# Nanobody design against Immunity protein 26

A phenylalanine on a glycine-rich loop is the landmark of this site on Immunity protein 26. Beside it, several strands present a largely nonpolar face with an arginine among its residues. The binder is a 118-residue nanobody, numbered sequentially along its chain rather than by an antibody scheme. All structures and binding effects here are computed, and only experiments could confirm them.

Target sequence, possibly one domain of the protein: MTEFAFTCTGVRADRFAAGPTLVFRLRITATGDEPVHAMALRCQIRIEPAKRGYENAEAEGLADLFGERSRWGSTLQPVQFAQVSVMVPAFTEETETDLVVPCTYDMDIAATRYFDALTSGEVPLLMLFSGTAFTGAGGFRVEPVPWDREAVFRMPVATWREMVEQHFPGCGWIRLPRDTMDALLAFRSRRALPSWEATVRALLDESGGAPPAPPRRFSLTGITSTTGRTAP

Starting nanobody: QVKLEESGGGLVQAGGSLRLSCAASGRTSDIIAEGWFRQTPGKERELVAAIILQLGSTHYADSVKGRFTISRDNAKSTVYLQMNSLKPEDTAVYYCAAARLGGGWQYWGPGTQVTVSS

Structure prediction before any mutation:
């Protein structure tokens, strides 16, 4: 039986992907004399929040995920980040392959909130491997990747921030319940605002002090015809 | 479940050719490799050829290298074995097999007889 070991040796933001994407470099070693003809590999990636320290500002940003810092002894639980698969080509002793992780809207919102709350340092990750290897010098055997194969890796927070900046320069994202989204749509339409940025800016200006200048510099007689009169 | 069904077996003279087909049906999305095995009476099944679906890479037993070719039509979920320059020792029941993630050669066809006469 071939013994396999997995090491994550790095991560990068993929500047050429269509959306925000992280690429982890994985080194796979096989002990034994037999070639590996291929490996169908599955990797679950989890964040282990309890395996780093946090500054006060980071802790404040994490309160909606984990509660107040005094409760973290019971609330700092692993967060699922990703699940990916790769088909590893033939190798004999050692190979490197990429684990490509799209970080889009369908990524777990808890993972996104976690990454966004961090200002510096590294994200402690646990990678859990499973799969099937096709091996044999004079044959073609099918062997399982043992279920207990894992790797730890500490991803720089800067790498996450670089990925976000490359695809959303100077931007962030939010997820809203539909009823909140409908209210925002109504507000945007009522005010004739040209974008979501303008919509949120208008709301912030009204809540933070001086109201935005009303469009009274435009002609008020430009009111559209009341074709909105109902014809019941 | 995956169901495999072979066809194309028969009688052929030494030096001739046959092409075996194996159609897969059912939940084929978890199949990662397909292969051909053969068995003569009183002997263990032996791997003849295998193909790894996502990579397209192939593997052959030494006894058939250069004579047999495995290929796959992904649209039809069908794997083929082109057998050229057949020899009497190639006479066997040929089985199609499929492997899925996390398992071994889990799915098997009923087999098809190939007989090579001298």
């Amino acid at each position: 039986m071939t013994e396999f070991a997995f090491t994550c040796t790095g991560v990068r933001a993929d500047r050429f992907a269509a959306g925000p994407t992280l690429v982890f470099r994985l080194r796979i070693t096989a002990t034994g004399d037999e070639p590996v003809h291929a490996m169908a590999l599955r990797c679950q990636i989890r964040i282990e929040p309890a395996k780093r320290g946090y500054e006060n500002a980071e802790a404040e940003g994490l309160a909606d995920l984990f509660g107040e810092r005094s409760r973290w002894g019971s609330t700092l639980q692993p967060v699922q980040f990703a699940q990916v698969s790769v088909m590893v080509p033939a190798f004999t002793e050692e190979t490197e392959t990429d684990l490509v992780v799209p970080c889009t809207y369908d990524m777990d919102i808890a993972a996104t909130r976690y990454f966004d709350a961090l200002t510096s340092g590294e994200v402690p990750l646990l990678m859990l491997f499973s799969g099937t290897a096709f091996t044999g010098a004079g044959g073609f055997r099918v062997e399982p990747v043992p279920w207990d194969r894992e790797a730890v890796f500490r991803m720089p927070v800067a790498t996450w921030r670089e990925m976000v900046e490359q695809h959303f320069p100077g931007c962030g994202w939010i997820r809203l319940p539909r009823d909140t989204m409908d209210a925002l749509l109504a507000f945007r339409s009522r005010r004739a605002l040209p974008s979501w940025e303008a919509t949120v800016r208008a709301l912030l200006d009204e809540s933070g002090g001086a109201p935005p200048a009303p469009p009274r510099r435009f002609s008020l007689t430009g009111i559209t015809s009341t074709t909105g009169r109902t014809a019941p | 479940q995956v169901k495999l069904e072979e066809s194309g077996g028969g009688l052929v003279q030494a030096g001739g050719s046959l092409r075996l087909s194996c159609a897969a049906s059912g939940r084929t999305s978890d199949i990662i490799a397909e292969g051909w095995f053969r068995q003569t009476p009183g002997k263990e099944r032996e791997l003849v050829a295998a193909i790894i679906l996502q990579l397209g890479s192939t593997h052959y037993a030494d006894s058939v290298k250069g004579r047999f070719t495995i290929s796959r039509d992904n649209a039809k979920s069908t794997v083929y074995l082109q057998m050229n320059s057949l020899k009497p020792e190639d006479t066997a029941v040929y089985y199609c097999a499929a492997a899925r993630l996390g398992g071994g050669w889990q799915y098997w066809g009923p087999g098809t007889q190939v007989t090579v006469s001298s």

In the starting model, that landmark, target Phe140, meets the binder's Leu47 in the framework, Ala50, Ile52 and His59 in CDR2, and Trp105 in CDR3. CDR1 lies over target Phe134, and CDR2 extends to target Met87. Each step makes its substitutions in the binder on the running best, initially this design, and is judged against it.

Step 1. Ile32His and Leu55Met are made together. Ile32, in CDR1, rests on target Ala40, Thr132 and Phe134, while Leu55, in CDR2, lies against target Met87. Predicted binding is reduced, and the starting design stays. The model cannot place this variant reliably, so its contacts are unknown. A polar histidine ring may suit the mostly nonpolar patch less well than isoleucine, but the methionine could also be responsible.

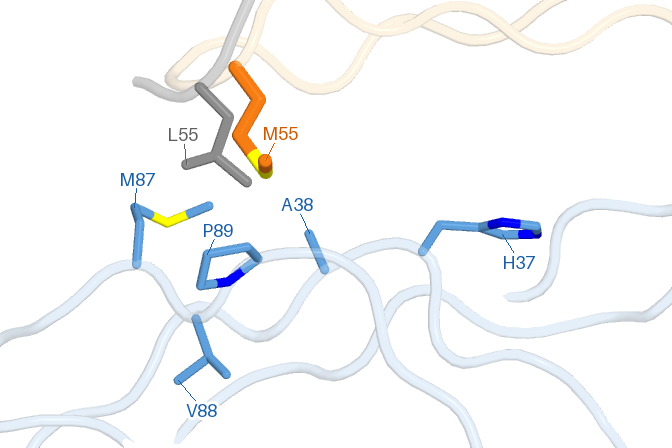
Leu55Met near target Ala38, Met87 and Pro89, with the old side chain in gray, the new one in orange and target residues in blue. In every panel, a dashed line is a polar contact in that particular model; the discussion ignores those that don't recur across predictions.

Step 2. Ile32Phe is paired with Leu101Ser. Ile32 covers the same three target residues, and Leu101, in CDR3, touches target Ala40 and Gly131. Predicted binding is greatly reduced, and neither substitution is kept. No dependable bound structure emerges. Phenylalanine may crowd one side of Ala40 while serine removes nonpolar cover from the other, though the two effects cannot be separated.

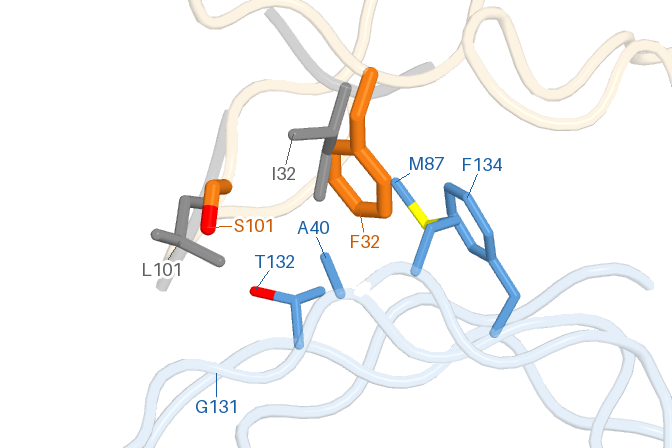
Ile32Phe and Leu101Ser, with target Ala40, Gly131, Thr132 and Phe134.

Step 3. Leu101Ile and Gln106Asp both fall in CDR3. Leu101 sits on target Ala40 and Gly131, whereas Gln106 has no persistent contact with the target. The pair improves predicted binding and becomes the running best. Ile101 retains both contacts and also reaches target Arg42, although binder His59 loses its hydrogen bond to the backbone of target Gly139. Asp106 stays clear of the target. Isoleucine's branch near the backbone may fit this surface better, but aspartate could contribute through charge or loop shape, so the credit belongs to the pair.

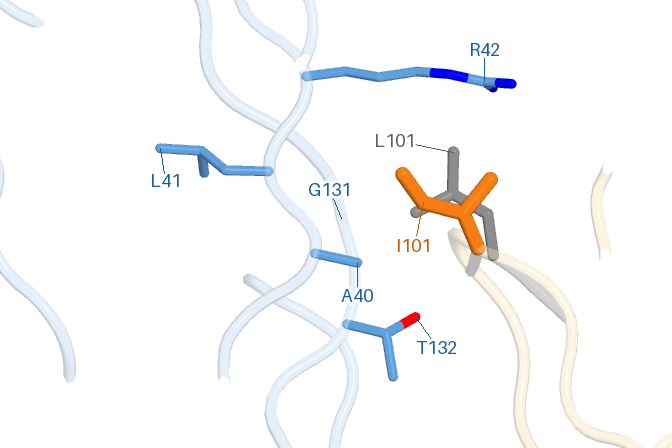
Leu101Ile, with target Ala40, Arg42 and Gly131.

Step 4. Ile52Arg changes a CDR2 residue that nestles among target His37, Ala38, Met87, Phe134 and Phe140. The result is a large reduction in predicted binding, and Ile52 stays. The variant's position on the target is too uncertain to interpret. The likely difficulty is burying a long, charged side chain among mostly nonpolar neighbours, with no acidic partner to make up for lost water.

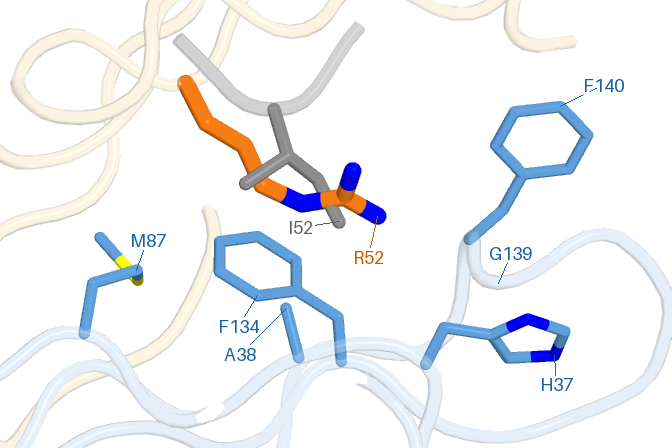
Ile52Arg, with target His37, Ala38, Met87, Phe134 and Phe140.

Step 5. Asp30Glu lengthens a CDR1 side chain that, in the running best, forms a salt bridge with target Arg42. Predicted binding is essentially unchanged, so Asp30 is retained. Glu30 finds no lasting partner, and binder Ile52 slips away from target His37. The salt bridge seems to contribute little, perhaps because water competes well for both charges.

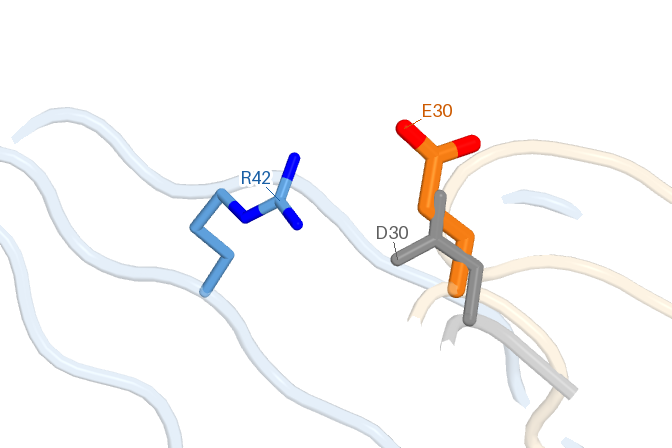
Asp30Glu and target Arg42.

Step 6. Gly104Thr adds a side chain in CDR3, where the glycine only grazes target Val142. Predicted binding is improved, and Thr104 joins Ile101 and Asp106 in the running best. The threonine settles against target Val142 and Pro144, while binder Ile101 gives up its contact with target Gly131. A small branched side chain probably fills space that glycine leaves empty, and it may also steady the loop.

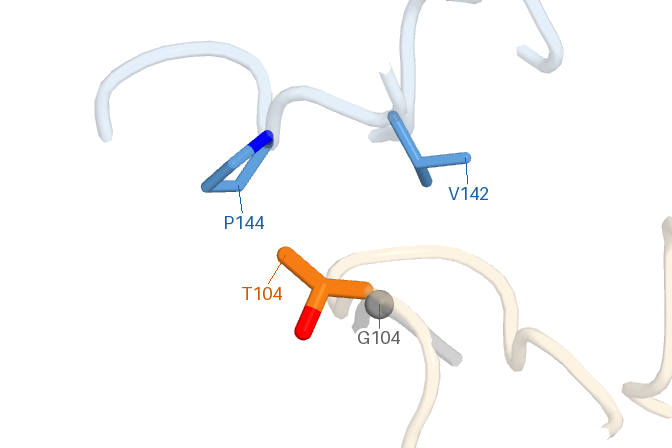
Gly104Thr, with target Val142 and Pro144.

Step 7. Asp30Glu returns, now with Gly102Asp. Asp30 pairs with target Arg42, and Gly102, in CDR3, hydrogen-bonds through its backbone to target Thr132. Together they reduce predicted binding, and both are dropped. Glu30 again loses the salt bridge. Asp102 forms its own with Arg42, hydrogen-bonds to target Ser130 and the Gly131 backbone, and preserves the bond to Thr132. Binder Ile101 regains Gly131, but Thr104 leaves target Pro144. Since Asp30Glu alone was neutral on the earlier running best, Asp102 is the likelier cause. Its new polar contacts may not repay the cost of shedding water and adjusting the loop.

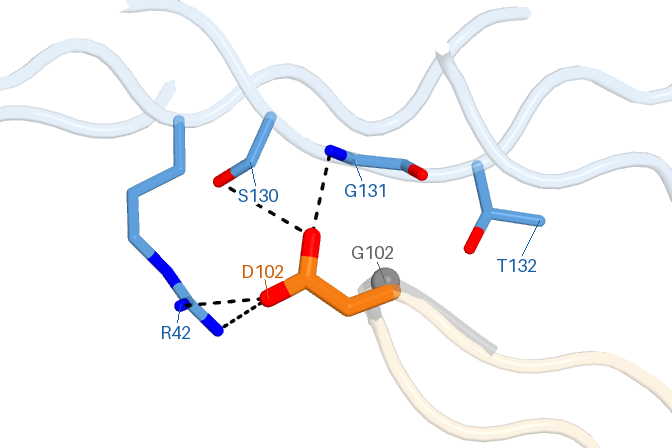
Gly102Asp, with target Arg42, Ser130, Gly131 and Thr132.

Step 8. Leu55His puts an imidazole ring where leucine leans on target Met87. Predicted binding is sharply reduced, leaving the running best as it is. His55 still touches Met87 and adds target Ala38, so lost contacts do not explain the result. A flat, polar ring may simply be a poor match for these nonpolar neighbours.

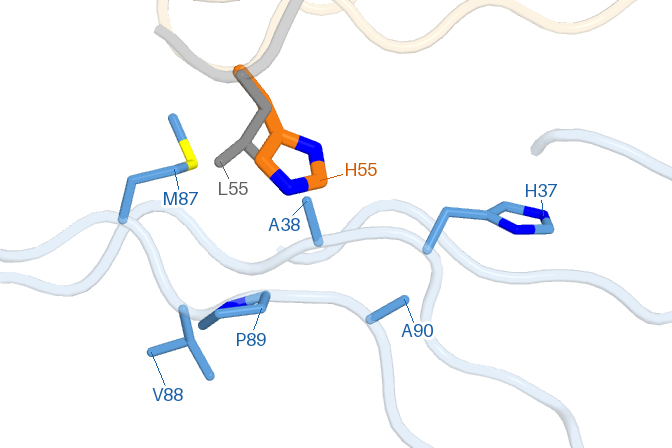
Leu55His, with target Ala38, Met87 and Pro89.

Step 9. Gly102Ser places a small polar side chain on the glycine whose backbone bonds to target Thr132. Predicted binding is reduced by a wide margin, and the glycine stays. Ser102 only brushes Thr132, and the backbone bond passes to binder Ile101, which loses target Arg42. Binder Thr104 leaves both target Val142 and Pro144, although His59 recovers its bond to target Gly139. With aspartate also disturbing Thr104, the inference is that CDR3 needs glycine's small size or backbone freedom here to lie properly.

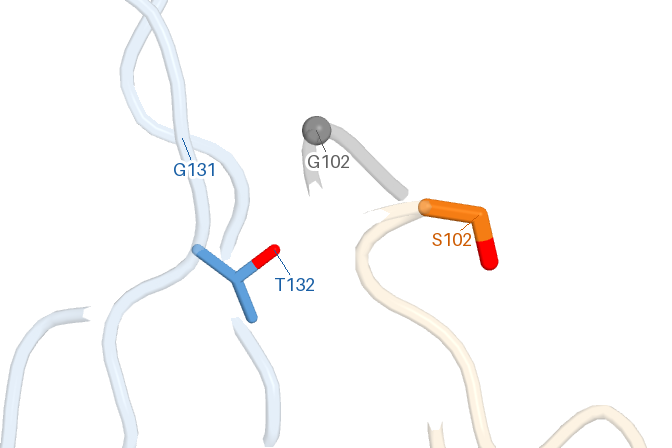
Gly102Ser, with target Gly131 and Thr132.

Step 10. Leu55Ile swaps the leucine on target Met87 for its isomer. This leaves predicted binding about the same, and Leu55 is retained. Ile55 makes only glancing contact with target Ala38 and Met87, and binder Ile52 loses Ala38. Set beside the histidine result, this suggests that aliphatic character matters more at position 55 than close packing.

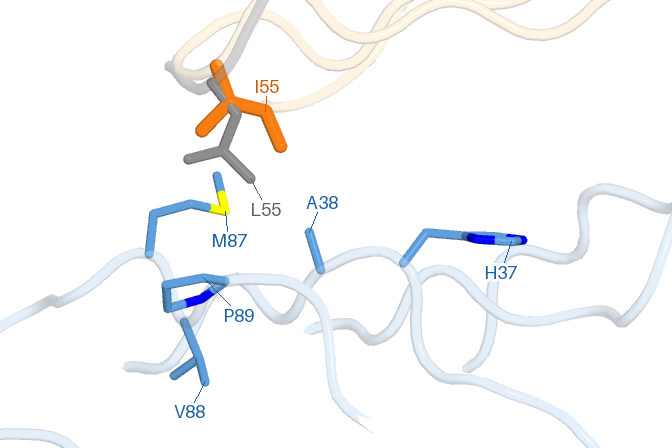
Leu55Ile, with target Ala38, Met87 and Pro89.

Step 11. Trp105Val shrinks the CDR3 residue that spans target Phe140 and Val142. Predicted binding is reduced, so the tryptophan remains. Val105 reaches Val142 but not Phe140, while binder His59 regains its bond to the target Gly139 backbone. The broad indole ring probably matters because it covers both nonpolar residues at once, and the recovered hydrogen bond does not appear to compensate.

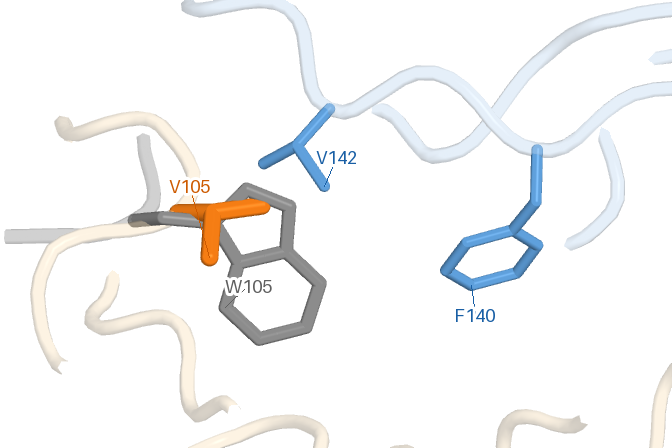
Trp105Val, with target Phe140 and Val142.

Step 12. His59Val is combined with Ile101Phe. His59 lies along target Gly139 and Phe140, and Ile101 against target Ala40 and Arg42. A large reduction in predicted binding follows, and neither is carried forward. Val59 keeps Phe140 and trades Gly139 for target His37. Phe101 adds target Ser130 and Gly131, and binder Ala99 meets target Val142. However, binder Ile32 loses Ala40, Ile52 loses target Met87, and Gly103 loses its backbone bond to target Thr132. The larger ring may push the binder out of register, but Val59 could share the blame.

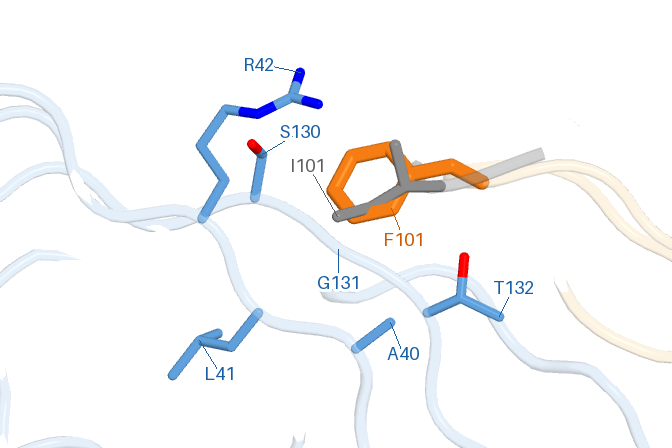
Ile101Phe, with target Ala40, Arg42, Ser130 and Gly131.

Step 13. Ile52Leu comes with Gly103Val. Ile52 contacts target Ala38, Met87, Phe134 and Phe140, and Gly103 bonds through its backbone to target Thr132. Predicted binding is strongly reduced, and the running best stands. Leu52 holds the phenylalanines but loses Ala38 and Met87. Val103 keeps the backbone bond, while binder Thr104 comes off target Pro144. A poorer fit at position 52, strain in CDR3, or both could account for the loss.

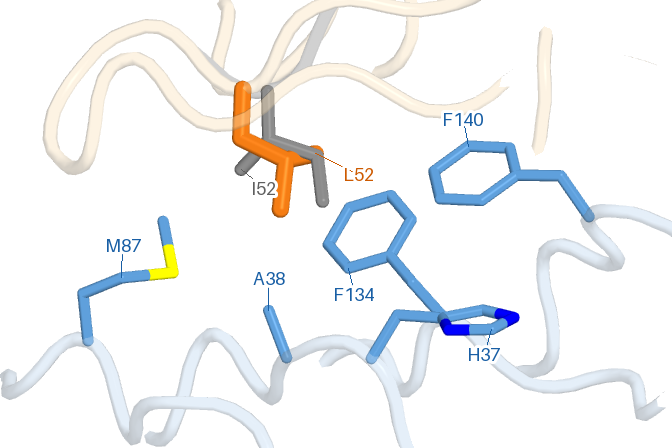
Ile52Leu, with target Ala38, Met87, Phe134 and Phe140.

Step 14. Ile32Tyr and Ile52Phe replace the isoleucines that share target Phe134. Ile32 also touches target Ala40 and Thr132, and Ile52 touches Ala38, Met87 and Phe140. Here predicted binding is greatly reduced, and both isoleucines stay. The model yields no trustworthy arrangement of the complex. The rings may be too bulky for these spaces, although neither is tested alone.

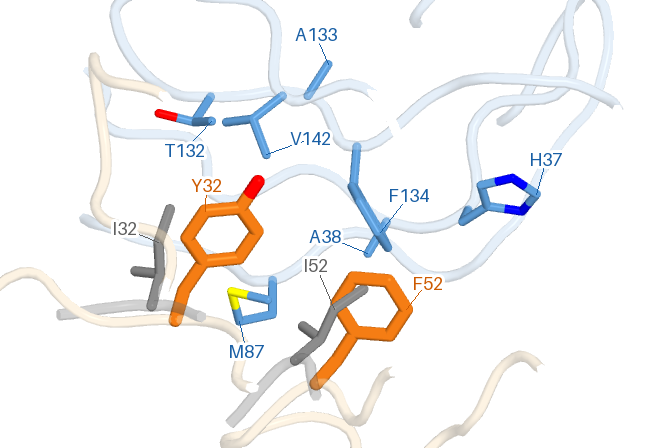
Ile52Phe and Ile32Tyr, with target Ala38, Met87, Thr132 and Phe134.

The overall best is the design from step 6, carrying Leu101Ile, Gly104Thr and Gln106Asp. Its predicted binding is greatly improved over the start, and its interface is modelled with moderate confidence.

Final nanobody: QVKLEESGGGLVQAGGSLRLSCAASGRTSDIIAEGWFRQTPGKERELVAAIILQLGSTHYADSVKGRFTISRDNAKSTVYLQMNSLKPEDTAVYYCAAARIGGTWDYWGPGTQVTVSS

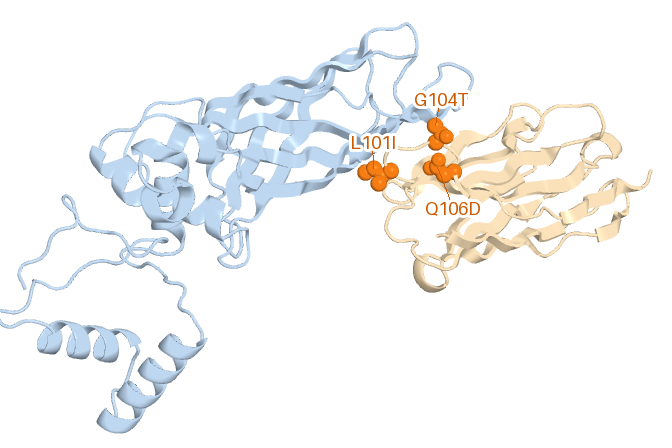
The final complex, with the target in pale blue, the binder in pale orange and the side chains that differ from the start as orange spheres.

The predictions favor a binder that covers the target's nonpolar face with well-fitted side chains. They favor isoleucine at binder positions 32 and 52 around target Phe134, though the evidence at 32 comes only from paired substitutions. Position 55 takes leucine or isoleucine beside target Met87, and Trp105 bridges target Phe140 and Val142. In CDR3, the preferred design has Ile101 on target Ala40 and Arg42, accompanied by Asp106, and Thr104 on target Val142 and Pro144. Between them, Gly102 and Gly103 offer backbone hydrogen bonds to target Thr132.

The predictions argue against arginine at binder position 52, histidine at 55, a small residue such as valine at 105, and a side chain at 102. Aromatic rings at 32, 52 and 101 and valine at 103 also warrant caution, with the same caveat about pairs. Salt bridges to target Arg42 and the hydrogen bond to target Gly139 appear secondary, and neither seems worth pursuing at the expense of nonpolar fit or the shape of CDR3.